# Replacements in an antibody Fv against RraB

The target was ribonuclease E inhibitor RraB from a Chloroflexota bacterium.

Target sequence: MGWLFRKKPAASGTAAMDSMVLGQLHKAGSDLAQPHEVDNFLYFPDETTARLAADRLRTSSNTVDVAPGAKGRDWCLKAVVVVIPTPQNIAEMRARMEAVAHALKGDYDGWGAPIVPKP

Starting Fv, numbered sequentially along each chain: VH: EVQLVQSGAEVKKPGESLRISCKGSGYNFAVSLLEWVRQMPGKGLEWMGDIVSLISYTNYSPSFQGHVTISADKSISTAYLQWSSLKASDTAMYYCARYRMRRLEVDTYWGQGTLVTVSS VL: DIVMTQTPLSLPVTPGEPASISCKSSQSLLDDDTGNIYLTWYLQKPGQSPQLLIYWVSDRASGVPDRFSGSGSGTDFTLKISRVEAEDVGVYYCQNDRTLKPTFGQGTKLEIK

Predicted starting complex, target first:
């Protein structure tokens, strides 16, 4: 069982990015009909805004963790949401993550999930 | 390409109501932070407030709280700035602006402005 | 609320000469954890909407020439233009961008004399 984490999309268009990650999960043998623990990555310019975003997201996320970003000029928020990763469910999840990030002057950097093998 | 197109100039009398608009285009308007900024004639810029319509987030400057209403209709990608009762001191240019951050890079996109003149 | 104070309010310059604009905030704009300082500069050219010039004290927005530079710390900030060109005419605003309630300075009008 492996983690397939997709980061660094440079392309515009959220539907294109979602299709790419869903395609990678499928190609890696994930059963897309099953719930996945979907990791969402948000970045903020400071700890205060990151923690405000975490407070906002806790009501709709299984876990929310805040830590300094690896690049040293930002703060990372990881929100884990358990969903069946249909295109619609992913799009709704992404839109909410983006809206919360943008309200607090942050950025949504994308999502990834572990492989859920077929039985 | 992101563009913000504002409604046309308005001439009003004190006590009248007014709603001006800011129509966005491009990537998902409902998730964007959109700000309103006032510029009185010959004066500087004043932040009035902002909105993210998908989550019903609004935030107001204390100077404008209770005097204006910021709202949006995400189905037509349009934000609004509204007065229930205009004052002569509301005579100004009003800009909408979209704030965007992409991991350590900041940018803003401004509408062309809406001139509001309030006089007897 | 954080008050932003600019000096001078009017800045006549000769083309080709340097220019310098001061901005002071009533509170620190520093985030101690990251070291980021949330000071933004805008330029409003005559008859135009404002445009982003510099963010986080010294990072130039896309397309901004390198003759523009920003510097400062905590509460004291400076915008410099190494050689003023005719296209640089307009009003320069600093902005507190640290809080979710941003505030602008009064503006500095740069003119060719």
């Amino acid at each position: 069982m492996g983690w397939l984490f997709r980061k660094k999309p440079a392309a515009s268009g959220t539907a294109a990015m979602d299709s790419m990650v869903l395609g990678q999960l499928h190609k890696a043998g994930s059963d897309l009909a099953q719930p996945h623990e979907v990791d969402n990555f948000l970045y903020f310019p400071d700890e205060t805004t990151a923690r405000l975003a975490a407070d906002r997201l806790r009501t709709s996320s299984n876990t929310v963790d805040v830590a300094p970003g690896a690049k040293g000029r930002d703060w990372c928020l990881k929100a884990v949401v358990v969903v069946i990763p249909t295109p619609q469910n992913i799009a709704e999840m992404r839109a909410r993550m983006e809206a919360v990030a943008h309200a607090l002057k942050g950025d949504y950097d994308g999502w990834g999930a572990p492989i859920v093998p077929k039985p | 390409e992101v563009q913000l197109v504002q409604s046309g100039a308005e001439v009003k009398k004190p006590g009248e109501s007014l709603r001006i608009s800011c129509k966005g285009s491009g990537y998902n308007f409902a998730v964007s932070l959109l700000e309103w900024v006032r510029q009185m004639p010959g004066k500087g810029l004043e932040w009035m407030g902002d909105i993210v319509s998908l989550i019903s987030y609004t935030n107001y400057s204390p100077s404008f709280q209770g005097h204006v209403t910021i709202s949006a209709d995400k189905s037509i990608s349009t934000a609004y700035l509204q007065w229930s009762s205009l004052k002569a001191s509301d005579t100004a240019m009003y800009y909408c602006a979209r704030y965007r951050m992409r991991r350590l890079e900041v940018d803003t996109y401004w509408g062309q402005g809406t001139l509001v003149t309030v006089s007897s | 609320d954080i008050v932003m104070t600019q000096t001078p309010l009017s800045l006549p310059v000769t083309p080709g000469e340097p220019a310098s604009i001061s901005c002071k905030s009533s509170q620190s704009l520093l985030d101690d954890d990251t070291g980021n300082i949330y000071l933004t500069w805008y330029l409003q050219k005559p008859g135009q909407s404002p445009q982003l010039l510099i963010y986080w004290v010294s990072d130039r927005a896309s397309g901004v020439p390198d003759r523009f530079s920003g510097s400062g710390s905590g509460t004291d900030f400076t915008l410099k233009i190494s050689r003023v060109e005719a296209e640089d005419v307009g009003v320069y605003y600093c902005q507190n961008d640290r809080t979710l309630k941003p505030t602008f300075g009064q503006g500095t009008k740069l003119e060719i004399k």

All structures and changes in binding were computed, not measured.

## Heavy-chain V52W and light-chain N36W

This mutant was predicted to bind far less avidly than the starting design, which remained the reference. Heavy-chain V52 had rested against target A99 and A103, while light-chain N36 hydrogen-bonded to target P45 and R73. No reliable pose emerged. Tryptophan may have been too bulky at either site.

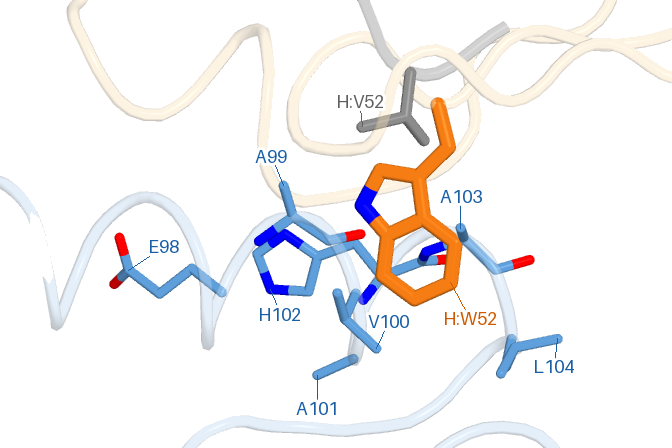
Heavy-chain V52W overlaid on the reference pose near target A99 and A103, with the old side chain gray, the new one orange and target residues blue. In every panel, a dashed line is a polar contact in that particular model; the description keeps to bonds found in a majority of the models.

## Heavy-chain Y57R and light-chain D97G

These replacements were expected to make the Fv a far less potent binder than the reference. Heavy-chain Y57 had covered target A103, and light-chain D97 had formed a salt bridge with target K105. The mutant could not be placed confidently. Glycine cannot pair with lysine, and arginine plausibly suited the nonpolar alanine poorly.

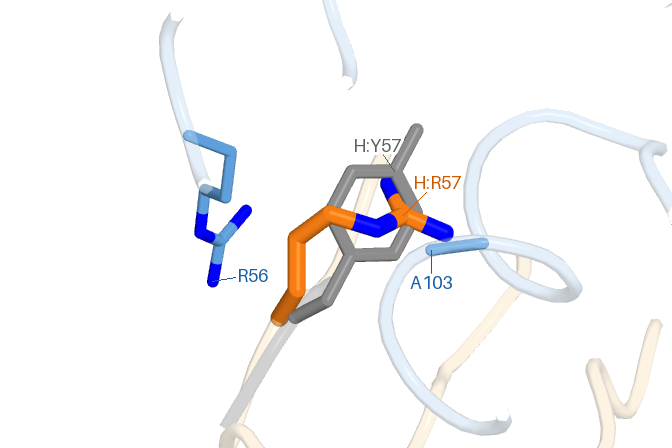
Heavy-chain Y57R overlaid on the reference pose beside target R56 and A103.

## Heavy-chain L33K and light-chain Y38F

The computed call on this pair was far worse than the reference. Heavy-chain L33 had lain against target K105, so a lysine there risked repulsion. Phenylalanine removed the hydroxyl through which light-chain Y38 bonded to the target P45 backbone. With no dependable pose, both explanations remained inferences.

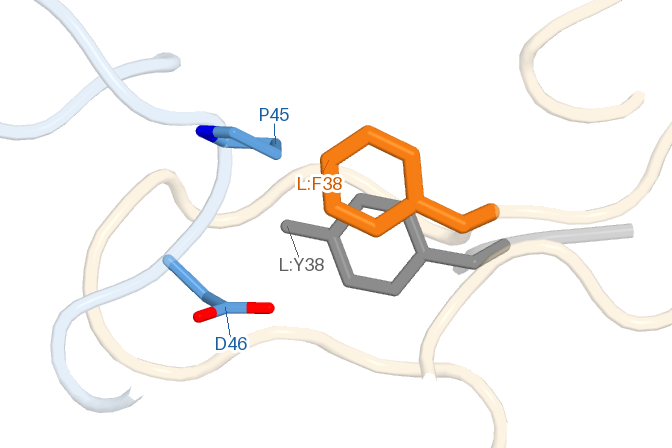
Light-chain Y38F overlaid on the reference pose beside target P45 and D46.

## Heavy-chain Y99W and light-chain Y38F

With these replacements, predicted affinity fell far below that of the reference. Heavy-chain Y99 had also flanked target K105, where a larger ring may not have fitted, and the pose became uncertain. Light-chain Y38F was again a suspect, but it was never tested alone.

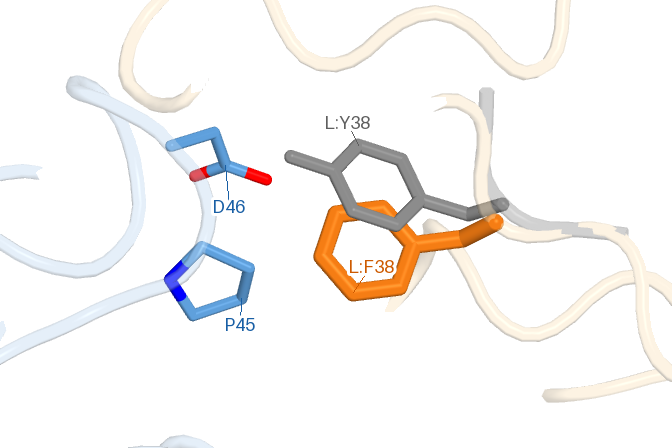
Light-chain Y38F from this mutant, superimposed on the reference near target P45 and D46.

## Light-chain D59L and T99L

For modelled binding, this pair was beneficial, and the mutant became the reference. Light-chain D59 gave up its salt bridge with target R73, light-chain T99 had only grazed target K105, and neither leucine made a lasting contact. The local contacts therefore did not explain the gain.

Elsewhere, heavy-chain R102 acquired salt bridges with target D107 and D109 and a hydrogen bond to the target Y108 backbone, while heavy-chain R103 left target Y43 and D74. That CDR-H3 rearrangement may have contributed.

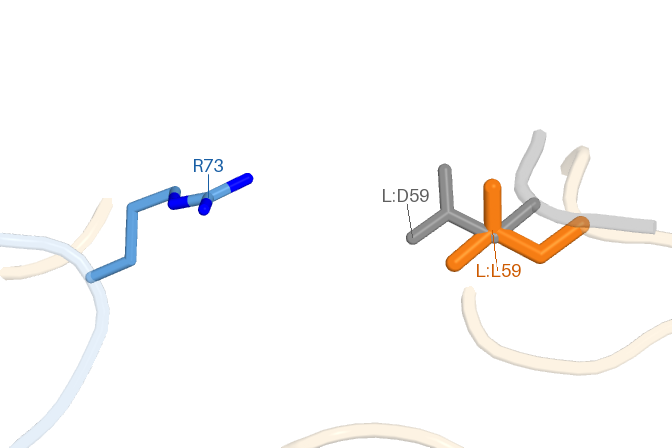
Light-chain D59L beside target R73.

## Heavy-chain E35T and light-chain D97Y

This mutant was predicted to bind far less avidly than the new reference. It removed carboxylates around target K105, where light-chain D97 had made a salt bridge and heavy-chain E35 a marginal contact. No convincing pose was found, possibly because the lysine lacked charge compensation.

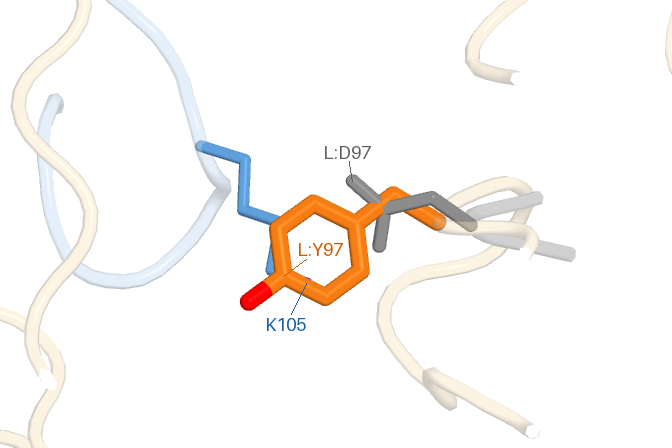
Light-chain D97Y overlaid on the reference pose beside target K105.

## Heavy-chain I55V and R102K

In the prediction, these replacements rendered the Fv far less potent at binding than the reference. Heavy-chain I55 had packed against target A99 and V100, and heavy-chain R102 had engaged target D107, Y108 and D109. Valine has less reach than isoleucine, and lysine offers fewer hydrogen bonds than arginine. Either could have mattered, but the pose was unresolved.

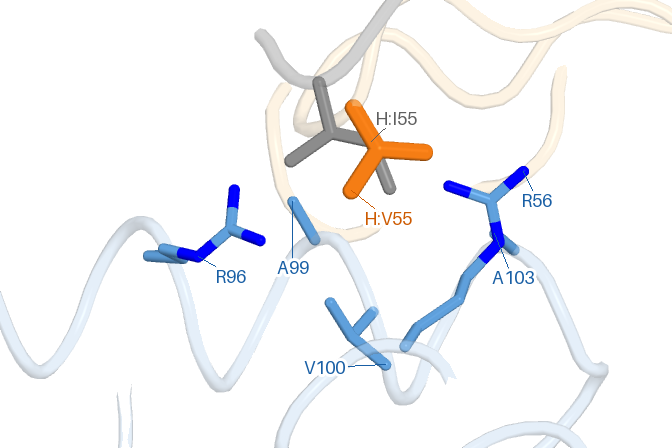
Heavy-chain I55V superimposed on the reference near target A99 and V100.

## Heavy-chain I55L and Y99H

Here the computed verdict was far worse than the reference. Heavy-chain L55 still met target A99 and V100, and heavy-chain H99 still met target K105, so these contacts explained little. Heavy-chain M101 gained packing against that lysine, but heavy-chain R102 lost its bonds to target Y108 and D109, suggesting an indirect cost.

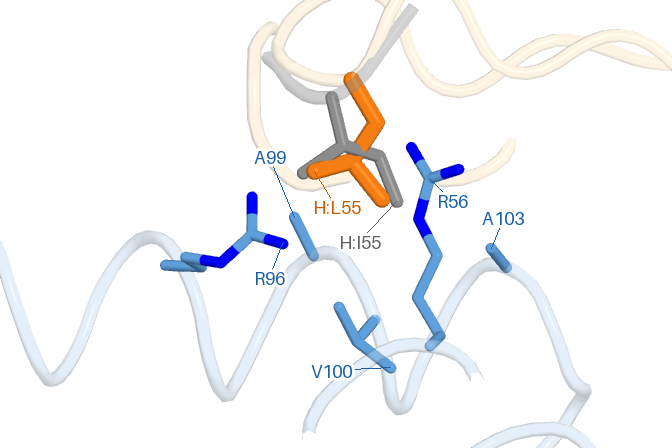
Heavy-chain I55L beside target A99 and V100.

## Light-chain Y38K and L59D

With this pair, predicted affinity rose, and the mutant became the reference, retaining light-chain T99L. Light-chain Y38 had hydrogen-bonded to target D46 and the P45 backbone. Lysine packed against both residues and formed a salt bridge with D46, a plausible gain from complementary charge.

The reversion to light-chain D59 restored the salt bridge with target R73, so neither replacement could take sole credit. Light-chain D31 also gained hydrogen bonds to target T48 and heavy-chain M101 reached target D107, while light-chain T34 left target R73.

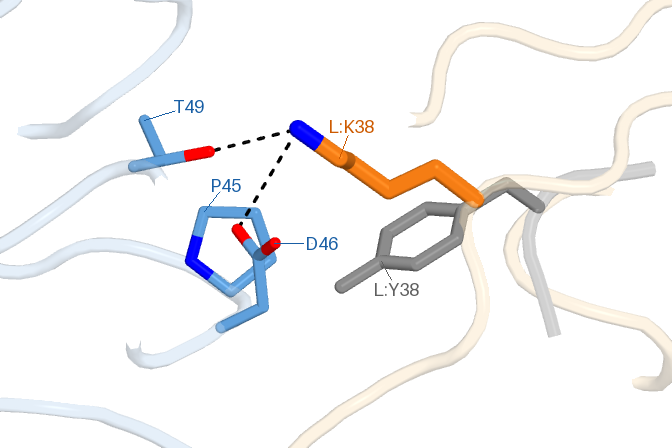
Light-chain Y38K beside target P45, D46 and T49.

## Heavy-chain Y99N and light-chain N36L

These replacements were detrimental to predicted binding relative to the reference. Heavy-chain N99 lost the tyrosine's packing against target K105. Light-chain L36 still touched target P45 but lacked the asparagine's hydrogen bonds to P45 and R73. The pose shifted, and heavy-chain E35 lost a salt bridge with target K105, so both sites may have suffered.

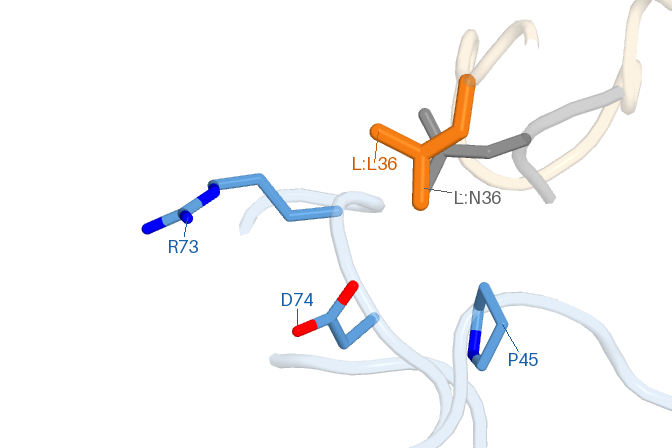
Light-chain N36L beside target P45, R73 and D74.

## Heavy-chain V31I and light-chain R98Y

This mutant was expected to bind about as well as the reference and was not carried forward. Heavy-chain I31 kept the valine's contacts with target A95, E98 and A99 and its backbone hydrogen bond to target H102, adding packing against that histidine. Light-chain R98 had only brushed target D46, and tyrosine found no steady partner. Both sites apparently had some latitude.

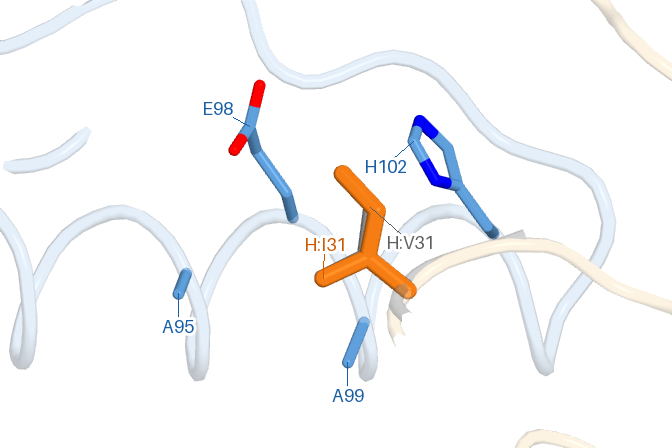
Heavy-chain V31I beside target A95, E98, A99 and H102.

## Heavy-chain V31S and light-chain L100Y

These replacements were predicted to leave the Fv a far weaker binder than the reference. Serine offered less nonpolar surface where heavy-chain V31 had met target A95, E98 and A99. Tyrosine may have crowded the site of light-chain L100 against target L104 and K105. There was no trustworthy pose to check either idea.

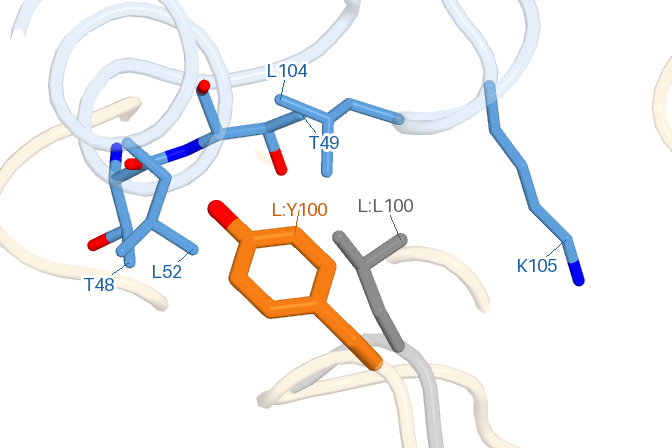
Light-chain L100Y overlaid on the reference pose near target L104 and K105.

## Heavy-chain V52F and light-chain L100F

The modelled call was far worse than the reference. Aromatic rings replaced aliphatic side chains against target A99 and A103 on the heavy-chain side, and target L104 and K105 on the light-chain side. The binding mode was uncertain, but crowding would also fit the earlier aromatic replacements at both positions.

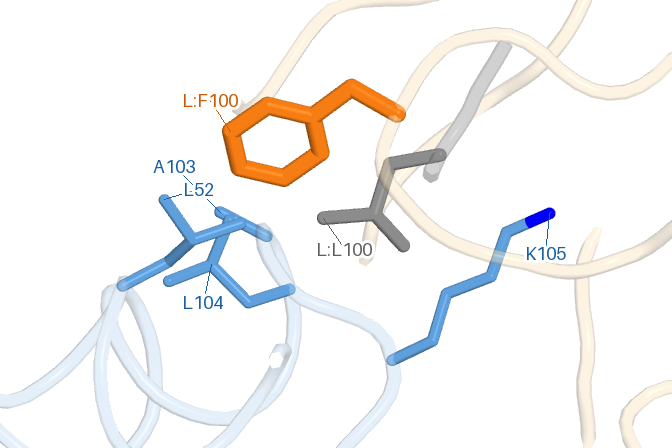
Light-chain L100F superimposed on the reference near target L104 and K105.

## Heavy-chain L33Q and R102N

With this pair, computed affinity dropped far below that of the reference. Heavy-chain L33 had packed against target K105, whereas heavy-chain R102 by then only skimmed target D107. No reliable pose emerged. Lost leucine packing would fit both this mutant and heavy-chain L33K, although removing positive charge near an acidic patch may also have hurt.

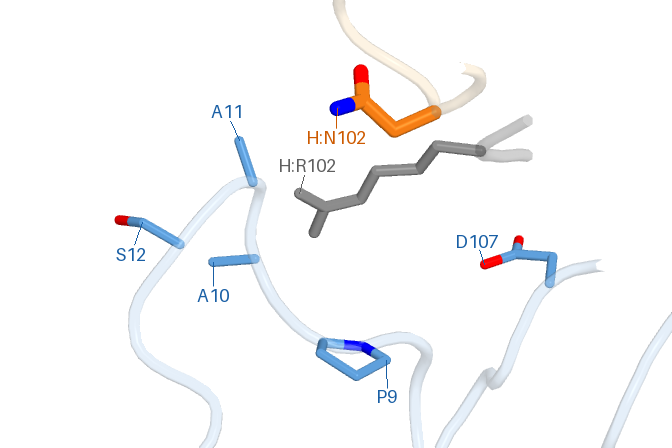
Heavy-chain R102N overlaid on the reference pose near target P9 to S12 and D107.

## The final design and what the predictions favored

The best design carried light-chain Y38K and T99L. It had a confidently modelled interface and was predicted to bind far better than the start.

Final sequence: VH: EVQLVQSGAEVKKPGESLRISCKGSGYNFAVSLLEWVRQMPGKGLEWMGDIVSLISYTNYSPSFQGHVTISADKSISTAYLQWSSLKASDTAMYYCARYRMRRLEVDTYWGQGTLVTVSS VL: DIVMTQTPLSLPVTPGEPASISCKSSQSLLDDDTGNIKLTWYLQKPGQSPQLLIYWVSDRASGVPDRFSGSGSGTDFTLKISRVEAEDVGVYYCQNDRLLKPTFGQGTKLEIK

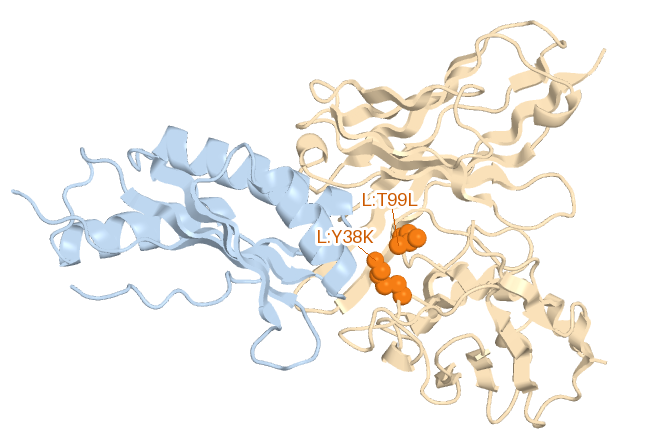
The final complex, with the target pale blue, the Fv pale orange and light-chain Y38K and T99L as orange spheres.

The predictions favored aliphatic side chains at heavy-chain 31, 52, 54 and 55, together with heavy-chain Y57, against the target helix spanning A95 to A103. Target K105 was best surrounded by packing from heavy-chain L33 and Y99 and light-chain L100, with carboxylates from heavy-chain E35 and light-chain D97. The target loops bearing P45, D46 and R73 favored polar light-chain partners: hydrogen-bonding N36, positive K38 and, less critically, negative D59.

Because replacements came in pairs, individual warnings remained tentative. The predictions argued against aromatics at heavy-chain 52 or light-chain 100, stripping acids or packing from around target K105, and removing the hydrogen bonds of light-chain N36. Even conservative replacements of heavy-chain I55 accompanied large predicted losses.